# Minibinder recognition of a bacterial AAA+ ATPase domain

The target was a bacterial protein containing an AAA+ ATPase domain. Its binding site combined helices and loops, with a hydrophobic patch of leucine and aromatic side chains bordered by charged residues.

Target sequence: MATDSTATEILLITGPAGVGKSTLSWALGDALAEARIRHAAVESDELDRVFPKPDTGQLDALSPGARDISQINLAALWASYRALGHTRLIMSGVMLHVDFDQRWILAAIPDAAITVVRLRASDETLVARLDRREVGAGREAQIERSLRQARRMASEAGGGLIEVATDGRTPQDLAREILDATGWAAAAG

Starting minibinder, 64 residues: MINREYVLEYVEDMFDLSDEAREYLREVIETGDPEEVRERLEENSEYFSSREVSLVLYLMRQIE

Co-folded model of the target and the binder:
């Protein structure tokens, strides 16, 4: 049996709220498209945006053993792109815990090799970005939560993790660094 | 070094919770074993996504 030489590669973009994960995901896609490198992108929080939320019995009926609609939807989404010949996926959005999130992603795409990219920014940068985005009474709570997330993520270790400082840098510069570090830039073709 | 306090602090940092959801989550994590926690969080699915419930269980199973 011949092995598949085009295994799936995933860039998993993580970081505290407000650090610029979605912006970077688009910049990565733009850079890859400019280089004519096949890819797809998905934000995780769109995979479970449903009401009412399915219960365990409904999930099991759809996919025996599945405990998360995100896993089911990611598998279906990737099956389509894989059939079209895609092998590279950028994942961003809400990631709750690096080890946990990798588990459901691998359950959806078992042949994936995941590279985790963790974005970081100074407290000042996170506050400024969240002040610009957030409106209303919850702003201070969101800023405080983002800062706590940043401290927690800075204390976590993980194999294969690429950490990127975002302060004062353009999304385009960040994308170039990441594509170089992961070898995706060399995949021209 | 994972205990219930760690799990609670972790999820309070990482989840985007209303005050009501936060207090409910605190009570559930402090008092239940993993199966009780699943049941109680799923009964209040308006507050928690399935990924959030699954993460709580994932972390609580690492206590010990």
């Amino acid at each position: 049996m011949a092995t598949d030489s085009t295994a799936t590669e995933i860039l998993l973009i993580t970081g505290p709220a407000g650090v610029g994960k979605s912006t970077l995901s688009w910049a990565l896609g733009d850079a890859l498209a400019e280089a004519r490198i096949r890819h797809a992108a998905v934000e995780s929080d769109e995979l479970d945006r449903v009401f009412p939320k399915p219960d365990t019995g409904q999930l099991d009926a759809l996919s025996p053993g599945a405990r998360d609609i995100s896993q089911i939807n990611l598998a279906a989404l990737w099956a389509s792109y894989r059939a079209l010949g895609h092998t590279r996926l950028i994942m961003s959005g809400v990631m709750l815990h690096v080890d946990f999130d990798q588990r459901w992603i691998l359950a959806a795409i078992p042949d994936a090799a995941i590279t985790v990219v963790r974005l970081r920014a100074s407290d000042e940068t996170l506050v400024a970005r969240l002040d610009r985005r957030e409106v209303g009474a919850g702003r201070e709570a969101q800023i405080e939560r983002s800062l706590r997330q940043a401290r927690r993520m800075a204390s976590e270790a993980g194999g294969g993790l690429i950490e990127v400082a975002t302060d004062g840098r353009t999304p385009q510069d960040l994308a170039r660094e990441i594509l170089d570090a992961t070898g995706w830039a060399a995949a021209a073709g | 070094m994972i205990n219930r306090e760690y799990v609670l602090e972790y999820v309070e940092d990482m989840f985007d919770l209303s005050d009501e959801a936060r207090e409910y989550l605190r009570e559930v994590i402090e008092t239940g074993d993993p199966e009780e926690v699943r049941e109680r969080l799923e009964e209040n699915s308006e507050y928690f996504s399935s990924r959030e419930v699954s993460l709580v269980l994932y972390l609580m199973r690492q206590i010990e």

All structures and outcomes described here were computed, and none was measured in an assay.

The binder's first helix and following loop faced target Leu96, Arg145, Arg148 and Arg152, while its fourth helix ran past target Asp68, Phe100 and Trp104. Each design was compared with its parent, the best design up to that point.

## Changes at Phe15, Asp16, Arg51 and Tyr58

With leucine in place of binder Phe15, glutamate in place of Asp16, lysine in place of Arg51 and glutamate in place of Tyr58, predicted affinity fell sharply. Lys51 lacked the arginine's salt bridges to target Asp48 and Asp101 and its hydrogen bond to the Val94 backbone. Glu58 paired with target Arg103 but left Phe100. Either loss could have contributed.

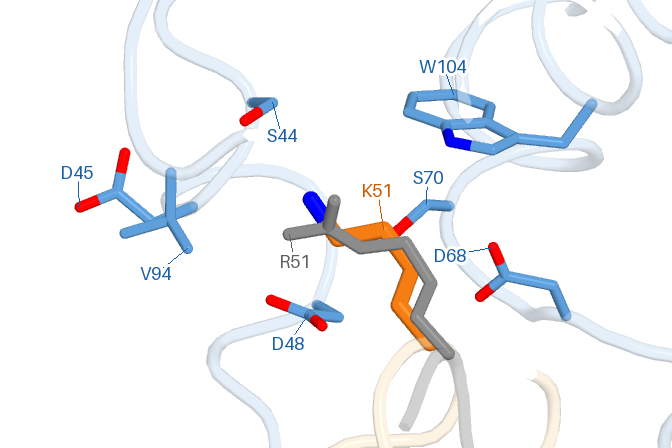
Lysine (new, orange) in place of Arg51 (old, gray), among target residues (blue) including Asp48, Asp68, Val94 and Trp104. Only one of the repeated predictions is pictured each time, with dashes for its possible hydrogen bonds; only those that persist from model to model count as bonds in the text.

## Threonine in place of Asn3

Threonine in place of binder Asn3 was predicted to be tolerated. Neither residue made lasting contact with the target, and the parent stayed.

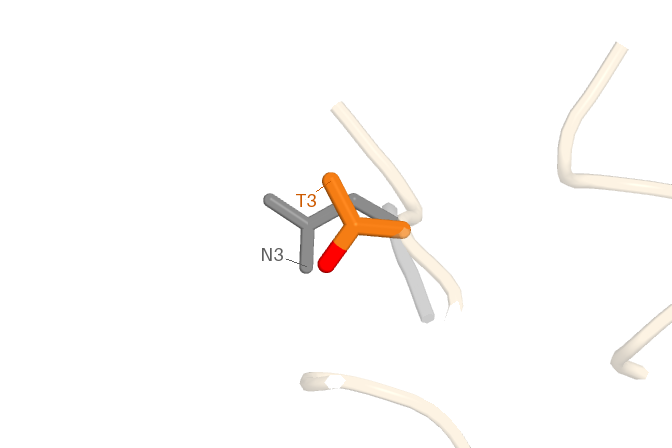
Threonine in place of Asn3, with no target residue near enough to draw.

## Glutamate in place of Asp16

Glutamate in place of binder Asp16 left the ranking about level. The aspartate had formed a salt bridge with target Arg145, whereas the longer glutamate only grazed Gln142. That ion pair seemed dispensable, but the change was not kept.

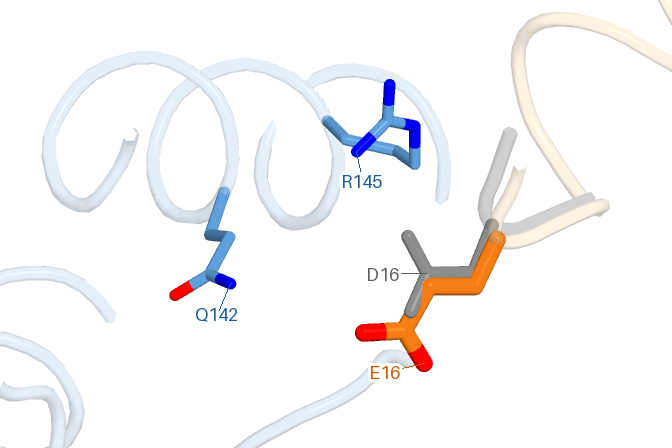
Glutamate in place of Asp16, near target Gln142 and Arg145.

## Changes at Glu52, Ser54, Leu55 and Tyr58

Lysine in place of binder Glu52, arginine in place of both Ser54 and Tyr58, and asparagine in place of Leu55 were together predicted to be severely damaging. No reliable binding arrangement emerged. The original residues at 54, 55 and 58 had all rested against target Phe100, so a charged, polar face plausibly suited that hydrophobic patch poorly.

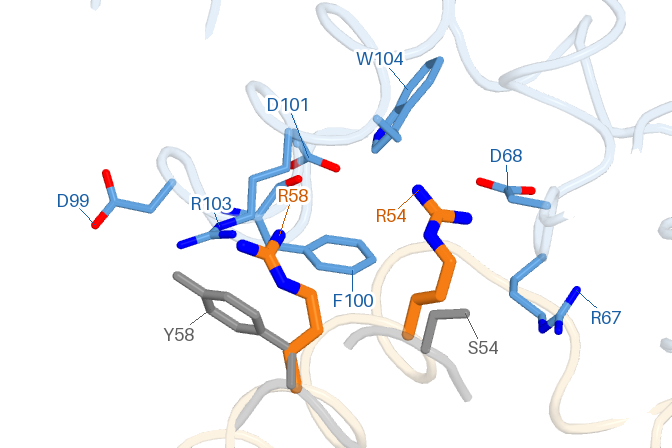
Arginines in place of Ser54 and Tyr58, laid onto the parent's pose near target Asp99, Phe100 and Arg103.

## Changes at Asp16, Glu46, Ser50 and Glu52

A design with serine in place of binder Asp16, glutamine in place of Glu46, and aspartate in place of both Ser50 and Glu52 ranked lower. Ser50 had hydrogen-bonded to target Asp68, whereas Asp50 set one negative charge beside another. Repulsion was a possible cause, although salt bridges to target Arg145 and Asp48 also disappeared.

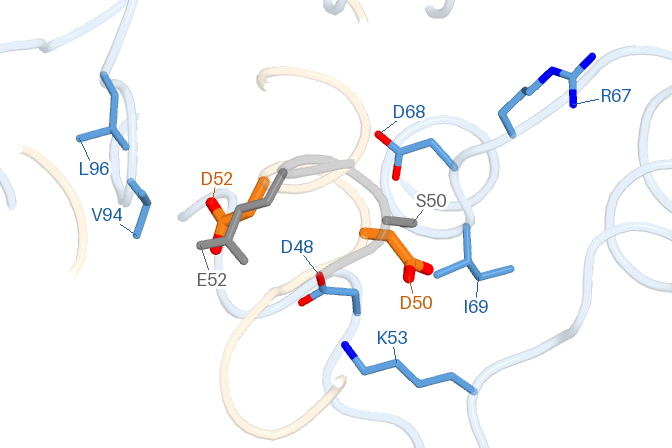
Aspartates in place of Ser50 and Glu52, near target Lys53, Asp68 and Leu96.

## Alanine in place of Tyr10

Alanine in place of binder Tyr10 was expected to hurt greatly. The tyrosine had lain against target His97 and Arg152 and hydrogen-bonded to the Leu96 backbone. Alanine's methyl group only brushed Arg152, suggesting that this position needed a large side chain to span the gap.

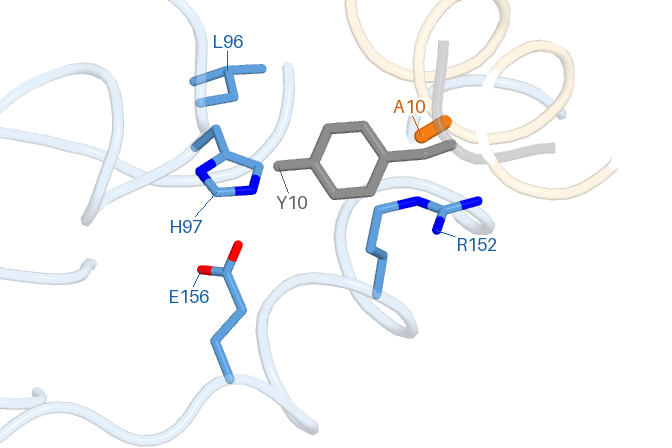
Alanine in place of Tyr10, facing target Leu96, His97, Arg152 and Glu156.

## Phenylalanine in place of Tyr58

Predicted affinity held steady with phenylalanine in place of binder Tyr58. Both rings packed against target Phe100 and Arg103, so the hydroxyl apparently added little here. The parent kept its tyrosine.

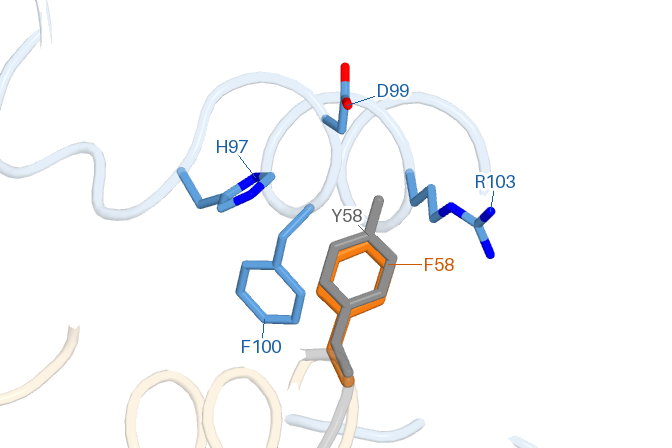
Phenylalanine in place of Tyr58, beside target Phe100 and Arg103.

## Proline in place of Asp16

Proline in place of binder Asp16 was predicted to be damaging. The salt bridge to target Arg145 gave way to a glancing contact. Since glutamate had lost that bridge without penalty, the cost may have come from proline's rigid backbone or from removing the loop's negative charge.

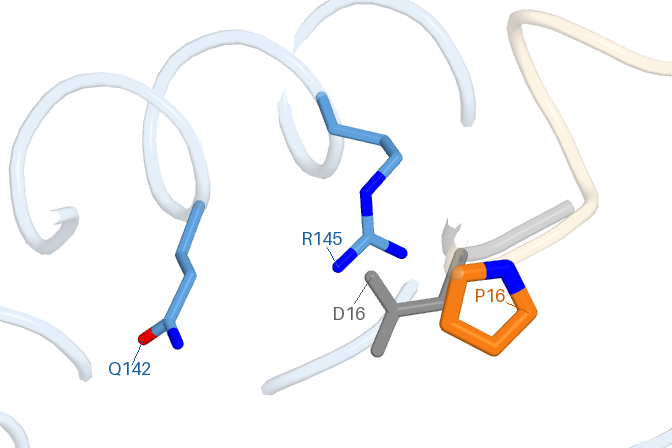
Proline in place of Asp16, near target Gln142 and Arg145.

## Histidine in place of Ser50

Histidine in place of binder Ser50 was predicted to be advantageous, and this design became the parent. Serine had simply hydrogen-bonded to target Asp68. Histidine nestled among target Lys53, Pro54, Leu59, Arg67, Asp68 and Ile69, and hydrogen-bonded to the backbones of Pro54 and Ile69. Its polar ring appeared to fill a recess while satisfying the backbone groups lining it, outweighing the loss of binder Arg51's salt bridge to target Asp48.

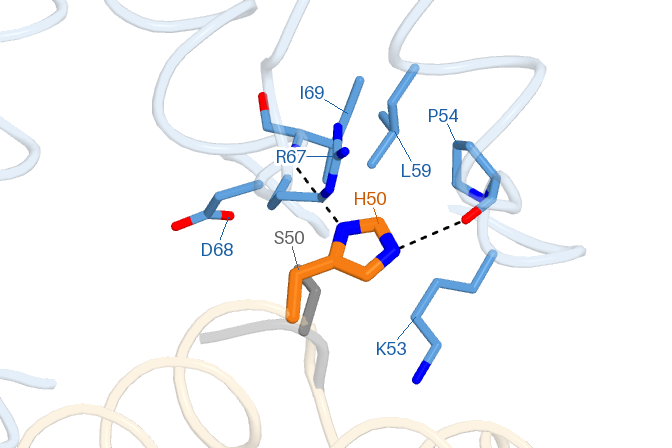
Histidine in place of Ser50, among target Lys53, Pro54, Leu59, Arg67, Asp68 and Ile69.

## Glutamine in place of Met14

With glutamine in place of binder Met14, predicted affinity fell. Methionine had packed against target Leu96 and Gln149, while glutamine offered a hydrogen bond to the Leu96 backbone instead. The polar amide was probably a poor exchange for hydrophobic contact.

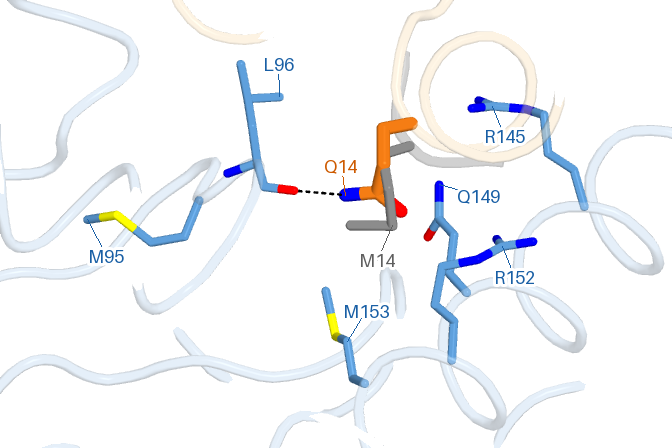
Glutamine in place of Met14, near target Leu96, Gln149 and Met153.

## Arginine in place of Asn44

Arginine in place of binder Asn44 was predicted to be tolerated. Neither side chain engaged the target consistently, and the change was not carried forward.

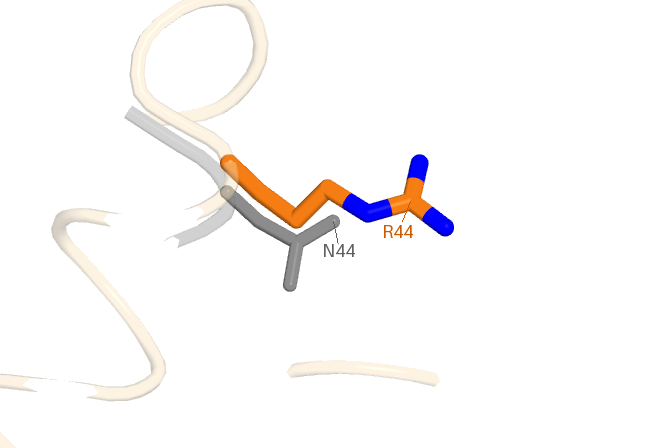
Arginine in place of Asn44, with no target residue within drawing range.

## Lysine in place of Arg51

Lysine in place of binder Arg51, this time alone, ranked lower than the parent. Arginine had hydrogen-bonded to target Ser44 and the Val94 backbone and formed a salt bridge with Asp101. Lysine stayed against target Trp104 and found a hydrogen bond to Ser70, but lost those polar links. Positive charge alone seemed insufficient, as arginine's broad guanidinium group can serve several partners at once.

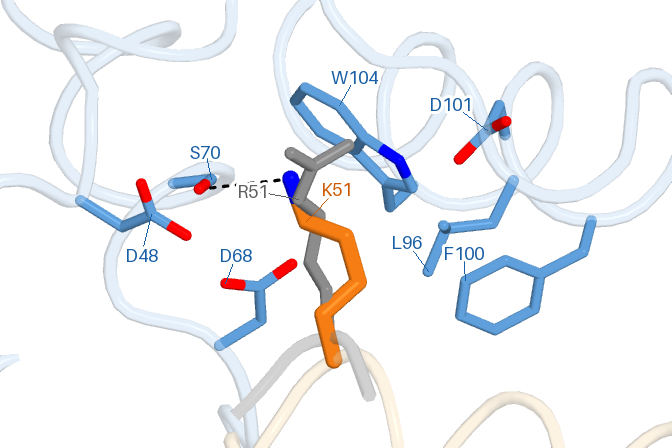
Lysine in place of Arg51, among target Asp68, Ser70, Phe100, Asp101 and Trp104.

## Serine in place of Glu52

Serine in place of binder Glu52 sent predicted affinity steeply down. The glutamate had only skimmed target Leu96, and serine made no stable contact, so direct contacts did not explain the drop. Binder His50 lost its packing against target Lys53 and Pro54, hinting at an indirect effect on how the fourth helix sat.

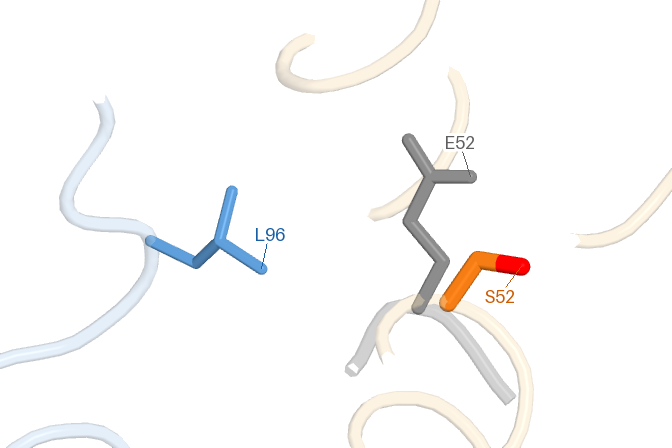
Serine in place of Glu52, near target Leu96.

## Changes at Tyr10, His50, Ser54 and Ile63

Combining alanine in place of binder Tyr10, asparagine in place of both His50 and Ser54, and valine in place of Ile63 was expected to hurt badly. Asn50 preserved the backbone hydrogen bonds to target Pro54 and Ile69 but lost most of the ring's packing. Asn54 added a hydrogen bond to the target Arg67 backbone, and position 63 stayed clear of the interface. Ala10, already very costly alone in the earlier parent, might have accounted for much of the decline.

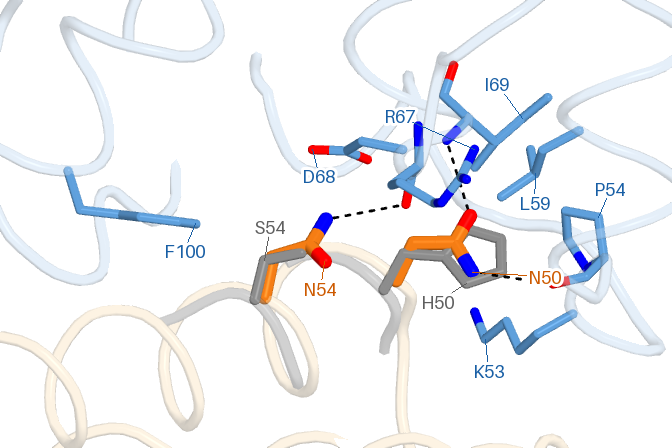
Asparagines in place of His50 and Ser54, near target Pro54, Arg67, Ile69 and Phe100.

## Changes at Tyr6, Phe15, Ser45 and Leu55

Predicted affinity rose with phenylalanine in place of both binder Tyr6 and Leu55, methionine in place of Phe15 and alanine in place of Ser45, and all four changes were kept. Phe55 met target Leu96, His97 and Phe100, as leucine had, but with a broader, aromatic surface. Ala45 retained a backbone hydrogen bond to target Lys53 and also packed against it. Phe6 and Met15 touched the target only lightly, and binder Tyr10 traded its hydrogen bond from the target Leu96 backbone to Glu156. No single change could be given the credit.

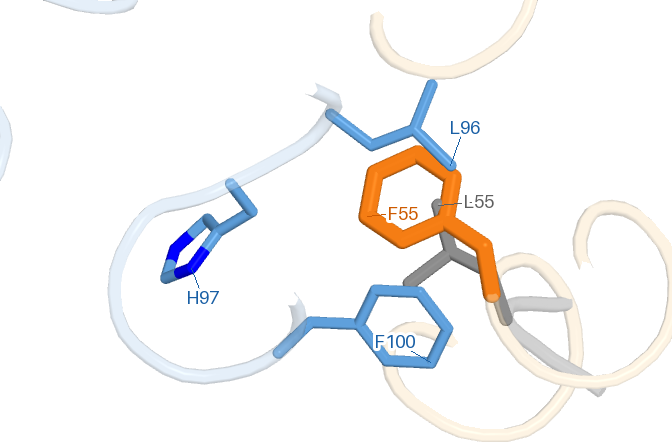
Phenylalanine in place of Leu55, against target Leu96, His97 and Phe100.

## The final design

The best design overall carried Phe6, Met15, Ala45, His50 and Phe55. It ranked far higher than the starting minibinder, and its interface was predicted with confidence.

Final sequence: MINREFVLEYVEDMMDLSDEAREYLREVIETGDPEEVRERLEENAEYFSHREVSFVLYLMRQIE

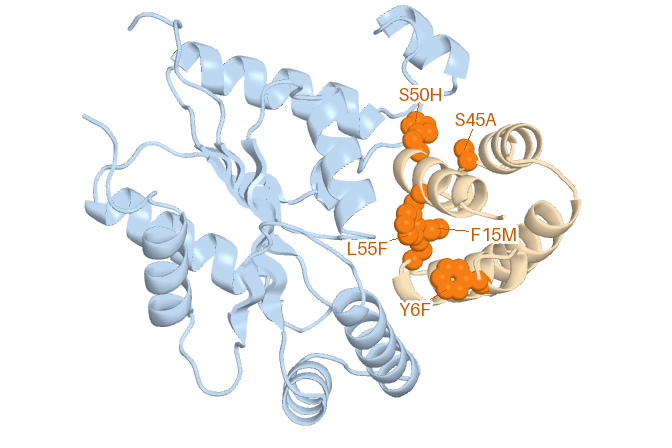
The final complex, with the target pale blue, the binder pale orange and side chains that differ from the start as orange spheres.

## What the predictions favored

On the binder's fourth helix, the predictions favored histidine at 50, combining packing with backbone hydrogen bonds in the recess by target Pro54 and Ile69, and arginine at 51, reaching target Ser44, Val94 and Asp101. They supported hydrophobic cover for target Phe100, with phenylalanine at 55 and either tyrosine or phenylalanine at 58.

On the first helix, they favored a large aromatic residue at 10, against target His97 and Arg152, and hydrophobic methionine at 14, against target Leu96. Binder Asp13 paired with target Arg148 and Arg152 in the final model, although it was never varied.

The predictions argued against alanine at binder position 10, glutamine at 14, proline at 16, lysine at 51 and serine in place of Glu52, despite that glutamate's minimal contact. Less certainly, because the evidence came from combined changes, they disfavored an acid at 50 beside target Asp68 and charged residues over the target's hydrophobic patch.